Interviewer: The starting design is a 123-residue nanobody against a DUF1599 domain-containing protein from Lactobacillus.

Target sequence: MNKSNPFIKYTDHLAETLQEKNDAYGDSFGKSLDEDGLLVLKIRLGDKFNRISSLIKKGELKENDESLEDTLLDLAGYSILGLKWLKEKEND

Starting nanobody: EVQLVESGGGLVQPGGSLRLSCAASGFTFSEYFMSWVRQAPGKGLEWIGRILLKGGTYYNPSLESLVTISRDNSKNTLYLQMNSLRAEDTATYYCARDQESLVRRPPAGLDYWGQGTTVTVSS

Predicted starting complex, target first:
């Protein structure tokens, strides 16, 4: 049992979130990577980073639409999807 | 300043077709995903779909057969083609700049919206 690892609850939550999105809408971002390449990953990560900057600048840590927590999870999620895509292309 | 201006709405007969336009300014249009969203009278927002940088599209599964989203990056313009329109397609249609969220469903992640254009489908 790896219950002492403090990171597992966050990585498990992220994995569940990514799986739920895939079940609802398919792997739309992977398809976008196939079409547009790593540029789309850069743009998506940049967008989420800029949102963090805006939340900090306004002094607001949370909005009804996307909170800071949501944005951090999006950043981590896009990074994992990018890594997964790179690995899958190497195996081709 | 980011601006999105929809046009092309109006009254249309059942079975008809309509093409909506969204003129974008104040940002580098070609570097952003874009979405269409609609709101029927008395109902909530319904995400229609998104278009990627080079024209790939992803649709709300319930609307996929009814609509086509396209873009012309040289004109900074987003389009929504609707065919075989029905009374239930009566709504205000919005374009929005799309910063996709993985953890929230659309329309979460749409940071700038147009004012909307109204489509009425009536005999």
């Amino acid at each position: 049992m790896n219950k002492s690892n403090p990171f597992i609850k966050y990585t498990d939550h992220l994995a569940e979130t990514l799986q739920e999105k895939n079940d609802a809408y398919g792997d739309s971002f992977g398809k976008s990577l196939d079409e547009d390449g790593l540029l789309v990953l850069k743009i998506r990560l940049g967008d989420k980073f800029n949102r963090i900057s805006s939340l900090i600048k306004k002094g607001e840590l949370k909005e009804n639409d996307e909170s800071l927590e949501d944005t951090l999870l999006d950043l981590a999620g896009y990074s994992i999807l990018g890594l997964k895509w790179l690995k899958e292309k190497e195996n081709d | 300043e980011v601006q999105l201006v929809e046009s092309g709405g109006g009254l249309v007969q059942p079975g008809g077709s309509l093409r909506l336009s969204c003129a974008a300014s104040g940002f580098t249009f070609s570097e952003y995903f874009m979405s269409w969203v609609r709101q029927a009278p008395g109902k909530g927002l319904e995400w229609i779909g998104r278009i990627l940088l080079k024209g790939g599209t992803y649709y709300n599964p319930s609307l996929e057969s009814l609509v086509t989203i396209s873009r012309d990056n040289s004109k900074n313009t987003l389009y929504l083609q609707m065919n075989s329109l029905r009374a239930e397609d009566t709504a205000t249609y919005y374009c929005a700049r799309d910063q996709e969220s993985l953890v929230r469903r659309p329309p979460a992640g749409l940071d700038y919206w147009g004012q909307g254009t109204t489509v009425t489908v009536s005999s």

With residues numbered sequentially along each chain, how does it sit?

Designer: Its CDR3 loop lies against the target's helices. Binder Glu100 forms a salt bridge with target Lys21, binder Ser101, Leu102 and Val103 hydrogen-bond to target Asp74, and binder Arg104 pairs with target Adp70's carboxylate. CDR1, CDR2 and the framework also make contact. All structures and effects here come from a prediction model, so real binding may differ.

Interviewer: Each round mutates the parent, the best design so far. True or false: with F33K and R104K, the nanobody binds less well.

Designer: True, it is predicted to bind less well. In the parent, Phe33 rests against target Val40 and Arg44, and Arg104 holds target Asp70. A lysine at 33 could repel that Arg44, but the variant has no reliable pose, and the mutations aren't tested separately.

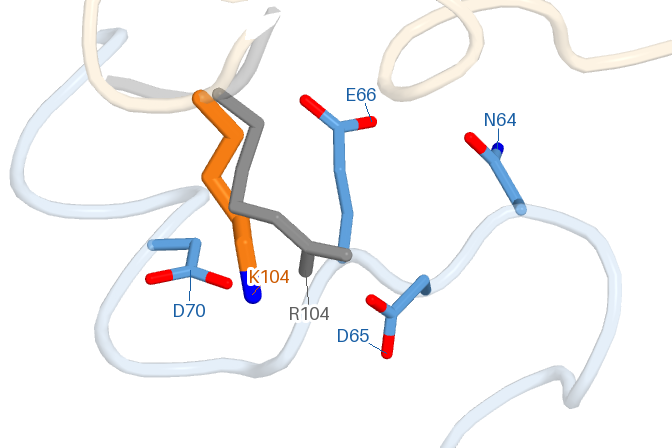
R104K is shown with the old side chain gray, the new one orange, and target Asn64, Asp65, Glu66 and Asp70 blue. In every panel, a dashed line is a polar contact in that particular model; the text goes by what most predictions agree on, which may be fewer bonds.

Interviewer: How should Q99D rank against the parent?

Designer: Below it in predicted binding. Binder Gln99 lies against target Asp47, and its backbone hydrogen-bonds to target Lys48. Where the aspartate settles is uncertain, but a negative charge beside Asp47 is plausibly unwelcome.

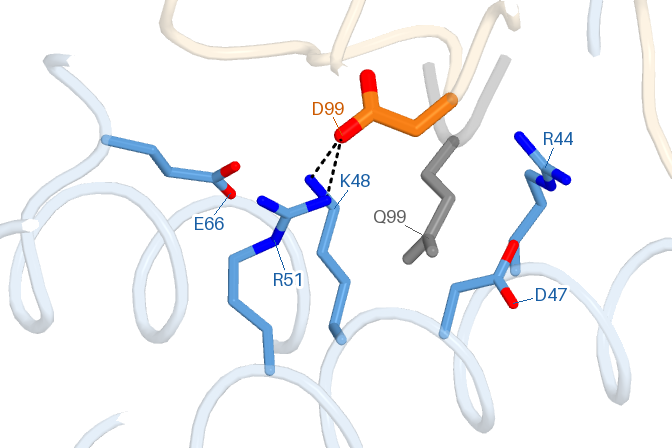
Q99D is shown with target Arg44, Asp47 and Lys48.

Interviewer: Predict the effect of D98E with R105S on complex formation.

Designer: It is predicted to be disfavored. Binder Asp98 only grazes target Arg44, while Arg105 leans on target Tyr25. Serine may be too short to cover that ring, though no dependable pose shows which mutation matters.

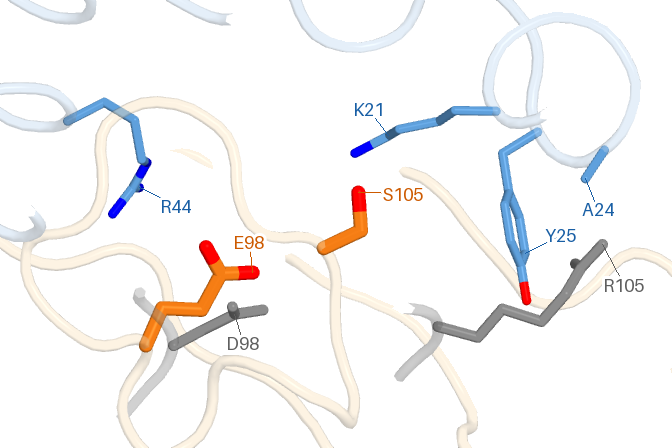
D98E and R105S are laid onto the parent's pose, near target Lys21, Tyr25 and Arg44.

Interviewer: Say whether L52F raises binding.

Designer: It doesn't; it lowers predicted binding. Binder Leu52 fits against target Ser32. A rigid, larger ring may crowd that helix, but this is inference, since the variant can't be placed with confidence.

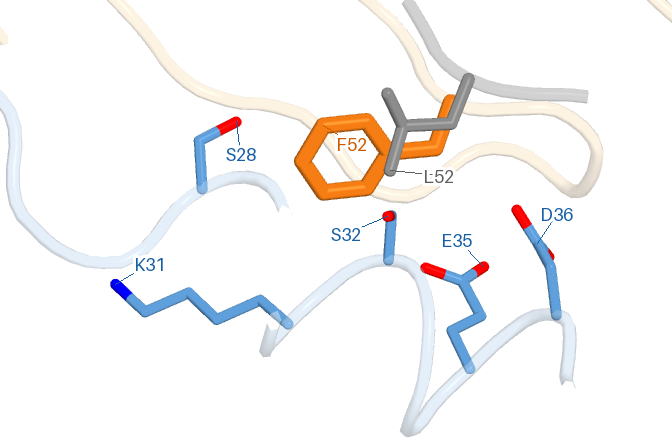
L52F is shown with target Ser28, Lys31 and Ser32.

Interviewer: True or false: with R104Y, the nanobody no longer binds as well as the parent.

Designer: True, weaker binding is expected. Binder Arg104 hydrogen-bonds to the backbone of target Asp65 and forms a salt bridge with target Asp70. Tyrosine's contacts are unresolved, but it lacks the positive charge that seems to suit this acidic patch.

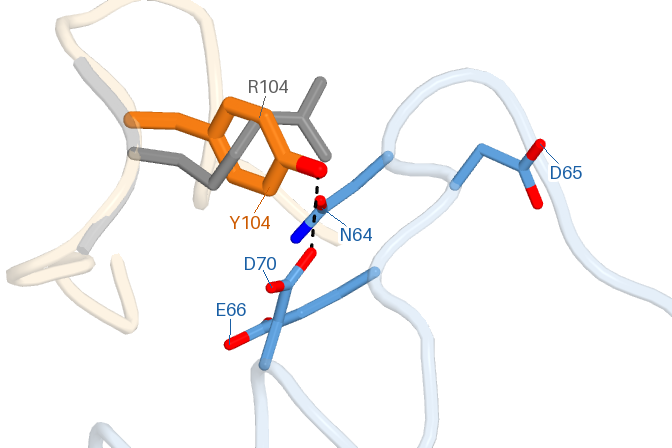
R104Y is shown with target Asp65, Glu66 and Asp70.

Interviewer: Where does V103R rank?

Designer: Below the parent in modelled binding. Binder Val103 nestles among target Thr17, Asp70 and Leu73, with its backbone bonded to target Asp74. No clear pose emerges for arginine, which may be too long for that space despite the nearby acids.

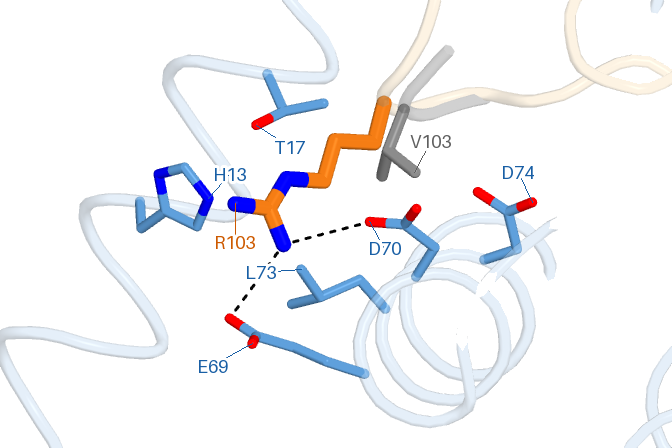
V103R is shown with target Thr17, Asp70, Leu73 and Asp74.

Interviewer: What do Y58F and R104K together do to complex formation?

Designer: They are predicted to favor it, and this becomes the parent. Binder Phe58 gives up tyrosine's hydrogen bond to the backbone of target Ser28, keeps its packing on Ser28 and Lys31, and adds target Gly26 and Asp27. Binder Lys104 retains arginine's contacts and gains a salt bridge to target Asp65. Binder Lys54 also picks up a hydrogen bond to the backbone of target Glu35. R104K fares badly alongside F33K, so its partner matters, but neither mutation here can claim the gain alone.

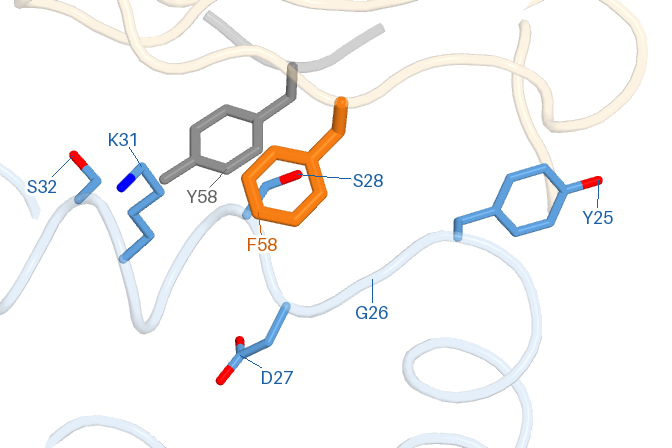
Y58F is shown with target Gly26, Asp27, Ser28 and Lys31.

Interviewer: Does F33D with E100Q raise binding?

Designer: No, predicted binding falls sharply. In this parent, Phe33 touches target Ser28, Ser32 and Arg44, while Glu100 bridges to target Lys21 and Arg44 and hydrogen-bonds to target Tyr78. The variant has no settled pose. Losing the ring, the glutamate's charge or both could explain it.

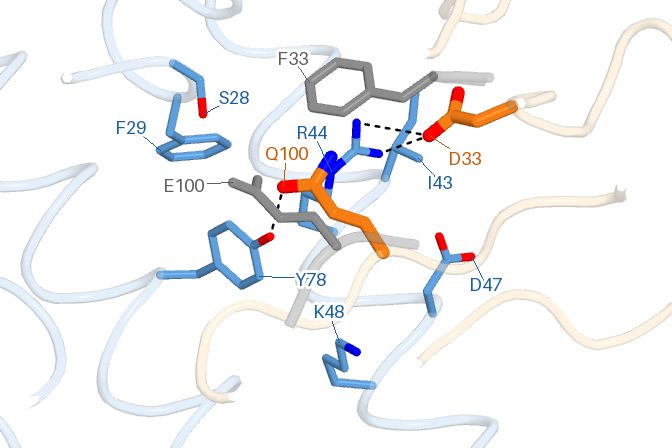
F33D and E100Q are shown with target Ser28, Arg44, Lys48 and Tyr78.

Interviewer: True or false: S101K with K104Y binds less well than the parent.

Designer: True, and by a large predicted margin. Binder Ser101 sits against target Glu66 and hydrogen-bonds to target Asp74, and Lys104 pairs with target Asp65 and Asp70. The new contacts are unknown, but lysine may not fit serine's space, and tyrosine cannot form those salt bridges.

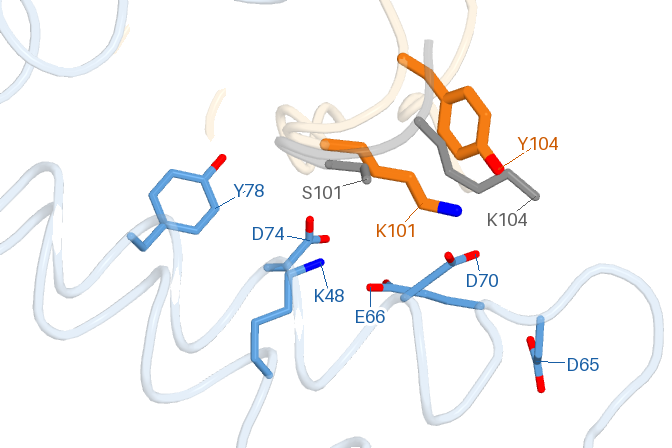
S101K and K104Y are shown with target Asp65, Glu66, Asp70 and Asp74.

Interviewer: How should S101R with R105K be ranked?

Designer: Far below the parent in predicted binding, with no trustworthy pose. The mutations affect binder Ser101's bond to target Asp74 and binder Arg105's packing on target Tyr25. Crowding at 101 is again plausible, although the milder change at 105 may contribute.

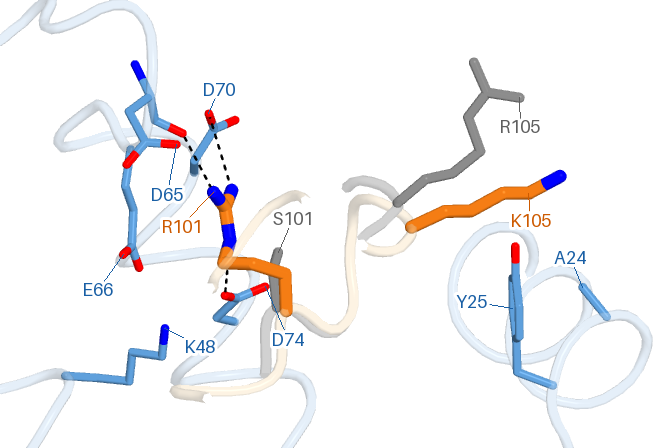
S101R and R105K are shown with target Tyr25, Glu66 and Asp74.

Interviewer: Predict how S101M with L102I affects complex formation.

Designer: It is expected to be disfavored. Methionine lacks the hydroxyl that binder Ser101 offers target Asp74. Binder Leu102 tucks among target Leu18, Lys21, Gly77, Tyr78 and Leu81, and isoleucine, which branches nearer the backbone, may fill that pocket differently. Without a firm pose, either explanation remains open.

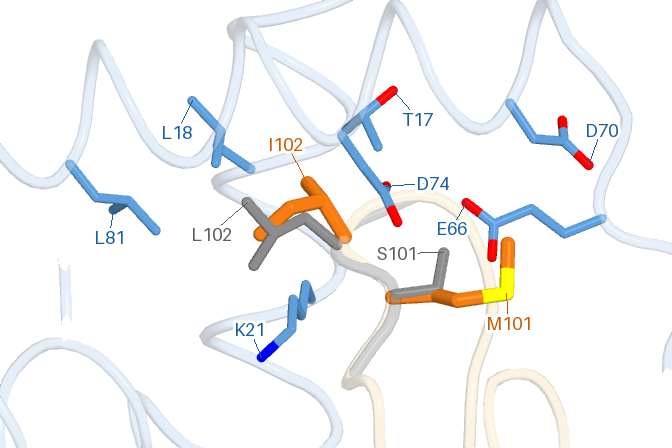
S101M and L102I are shown with target Leu18, Lys21, Asp74 and Leu81.

Interviewer: Say whether K54R with K104S raises binding.

Designer: It doesn't; computed binding is much lower. Binder Lys54 bonds to the backbone of target Glu35 and pairs with target Asp36. Arginine keeps that charge, whereas serine at 104 removes the charge facing target Asp65 and Asp70. That seems the likelier cost, but it isn't isolated and the pose is uncertain.

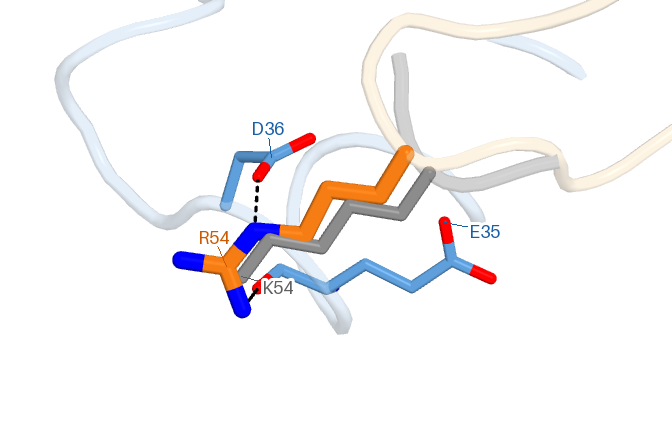
K54R is shown with target Glu35 and Asp36.

Interviewer: True or false: R105L with G109I weakens binding.

Designer: True, it is predicted to weaken it greatly. Binder Arg105 rests on target Tyr25, and Gly109 just brushes target Asn64 and Glu66. These contacts explain little, and the variant's are unresolved. Replacing a flexible glycine with isoleucine might distort CDR3.

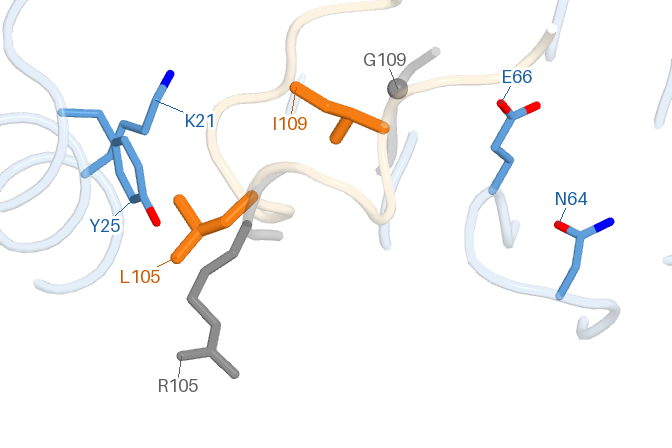
R105L and G109I are shown with target Tyr25, Asn64 and Glu66.

Interviewer: How does Q99V rank against the parent?

Designer: Above it in predicted binding, so it is carried forward. Binder Val99 loses the hydrogen bond that glutamine makes to target Asp47 in this parent, but still touches that residue. It keeps the backbone bond to target Lys48 and now packs against it too. Meanwhile binder Tyr32 gains packing and a hydrogen bond with target Asp47. A compact valine may leave room for its neighbor to take over the polar job.

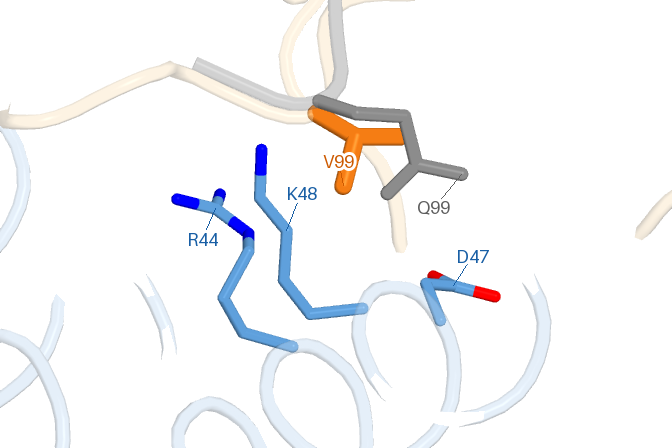
Q99V is shown with target Arg44, Asp47 and Lys48.

Interviewer: What is the outlook for complex formation with L52N and V103Q?

Designer: It is predicted to be strongly disfavored. Binder Leu52 covers target Ser28, Lys31 and Ser32, whereas asparagine scarcely reaches Ser32. Binder Gln103 loses valine's contact with target Thr17, and bonds to target Asp74 through its side chain instead of its backbone. Elsewhere, binder Ser101 and Leu102 gain some packing while Phe33 and Trp47 lose some. Polar amides seem poor replacements for this nonpolar pair, though their shares can't be separated.

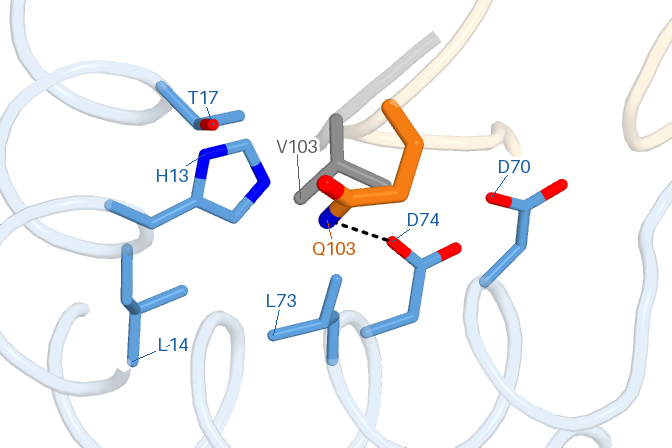
V103Q is shown with target Thr17, Asp70, Leu73 and Asp74.

Interviewer: Do L53Q and K54Q raise binding?

Designer: They do in the prediction, and both join the parent. Binder Gln53 trades leucine's packing on target Asp36 and Val40 for a hydrogen bond to target Ser32. Binder Gln54 gives up lysine's salt bridge to target Asp36 and its bond to the backbone of target Glu35, but lies against both and hydrogen-bonds to Asp36. Neutral amides appear to suit this polar stretch, with the credit going to the pair.

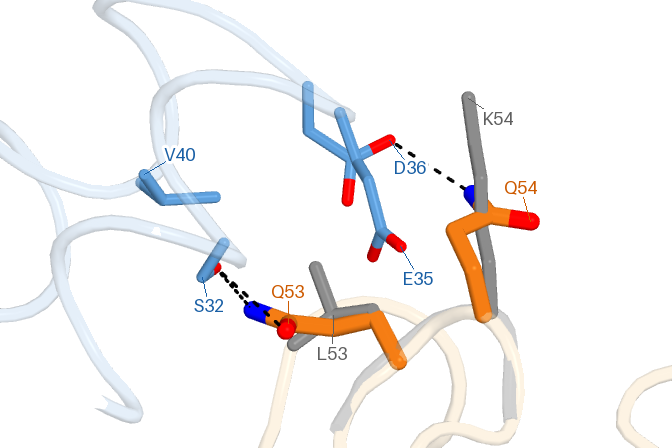
L53Q and K54Q are shown with target Ser32, Glu35, Asp36 and Val40.

Interviewer: True or false: with E100L and D111S, binding falls short of the parent's.

Designer: True, it is predicted to fall far short, and no convincing pose remains. Leucine cannot reproduce binder Glu100's salt bridges to target Lys21 and Arg44, or its side-chain bond to target Tyr78. Binder Asp111 has no consistent target contact, so I suspect position 100, though D111S could alter the loop.

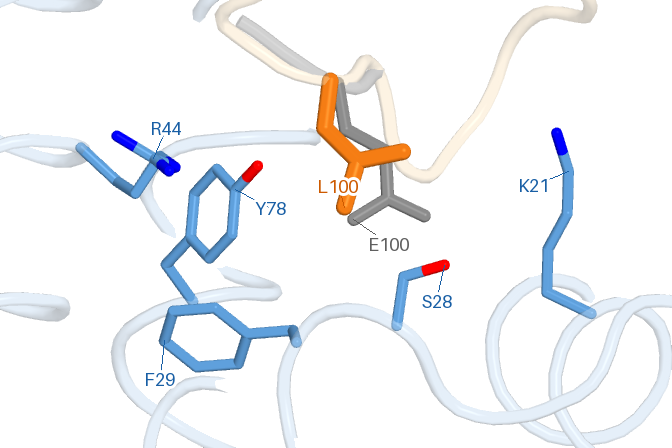
E100L is shown with target Lys21, Arg44 and Tyr78.

Interviewer: Where should V103N with P106Y rank?

Designer: Below the parent in expected binding. Binder Asn103 hydrogen-bonds to target Asp74 and the backbone of target Asp70, but loses valine's own backbone bond to Asp74 and its contact with target Thr17. Binder Tyr106 rests on target Tyr25, as proline does. Binder Ser101 also lets go of Asp74, and Phe58 shifts from target Ser28 and Lys31 to Tyr25. The new contacts apparently don't repay the losses, whichever mutation causes them.

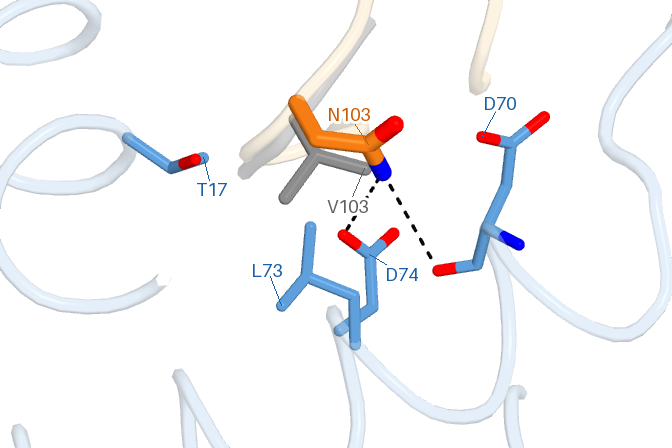
V103N is shown with target Thr17, Asp70, Leu73 and Asp74.

Interviewer: Which design comes out best overall?

Designer: The one carrying L53Q, K54Q, Y58F, Q99V and R104K. It is predicted to bind far better than the start, with a confidently modelled interface.

Final sequence: EVQLVESGGGLVQPGGSLRLSCAASGFTFSEYFMSWVRQAPGKGLEWIGRILQQGGTFYNPSLESLVTISRDNSKNTLYLQMNSLRAEDTATYYCARDVESLVKRPPAGLDYWGQGTTVTVSS

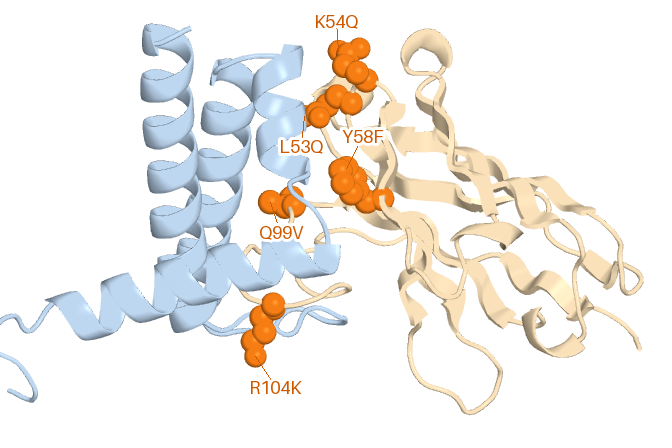
The final complex is shown with the target pale blue, the binder pale orange, and side chains that differ from the start as orange spheres.

Interviewer: So what does this target want from a binder?

Designer: The predictions favor a CDR3 core with compact Val99 against target Asp47 and Lys48, acidic Glu100 between target Lys21 and Arg44, and small Ser101 bonded to target Asp74. Binder Leu102 and Val103 supply nonpolar packing while their backbones also hold Asp74. A positive residue at 104 seems preferred near target Asp70, although the final model shows Lys104 only packing there.

Around that core, they favor binder Phe33, Leu52 and Phe58 along the target stretch from Gly26 to Ser32, glutamines at 53 and 54 bonding to target Ser32 and Asp36, and binder Trp47, Arg105 and Pro106 around target Tyr25.

Single mutations argue against aspartate at 99, phenylalanine at 52, arginine at 103 and tyrosine at 104. Paired mutations suggest, less firmly, avoiding a charge at 33, a neutral residue at 100, long side chains at 101 and polar amides at 52 or 103.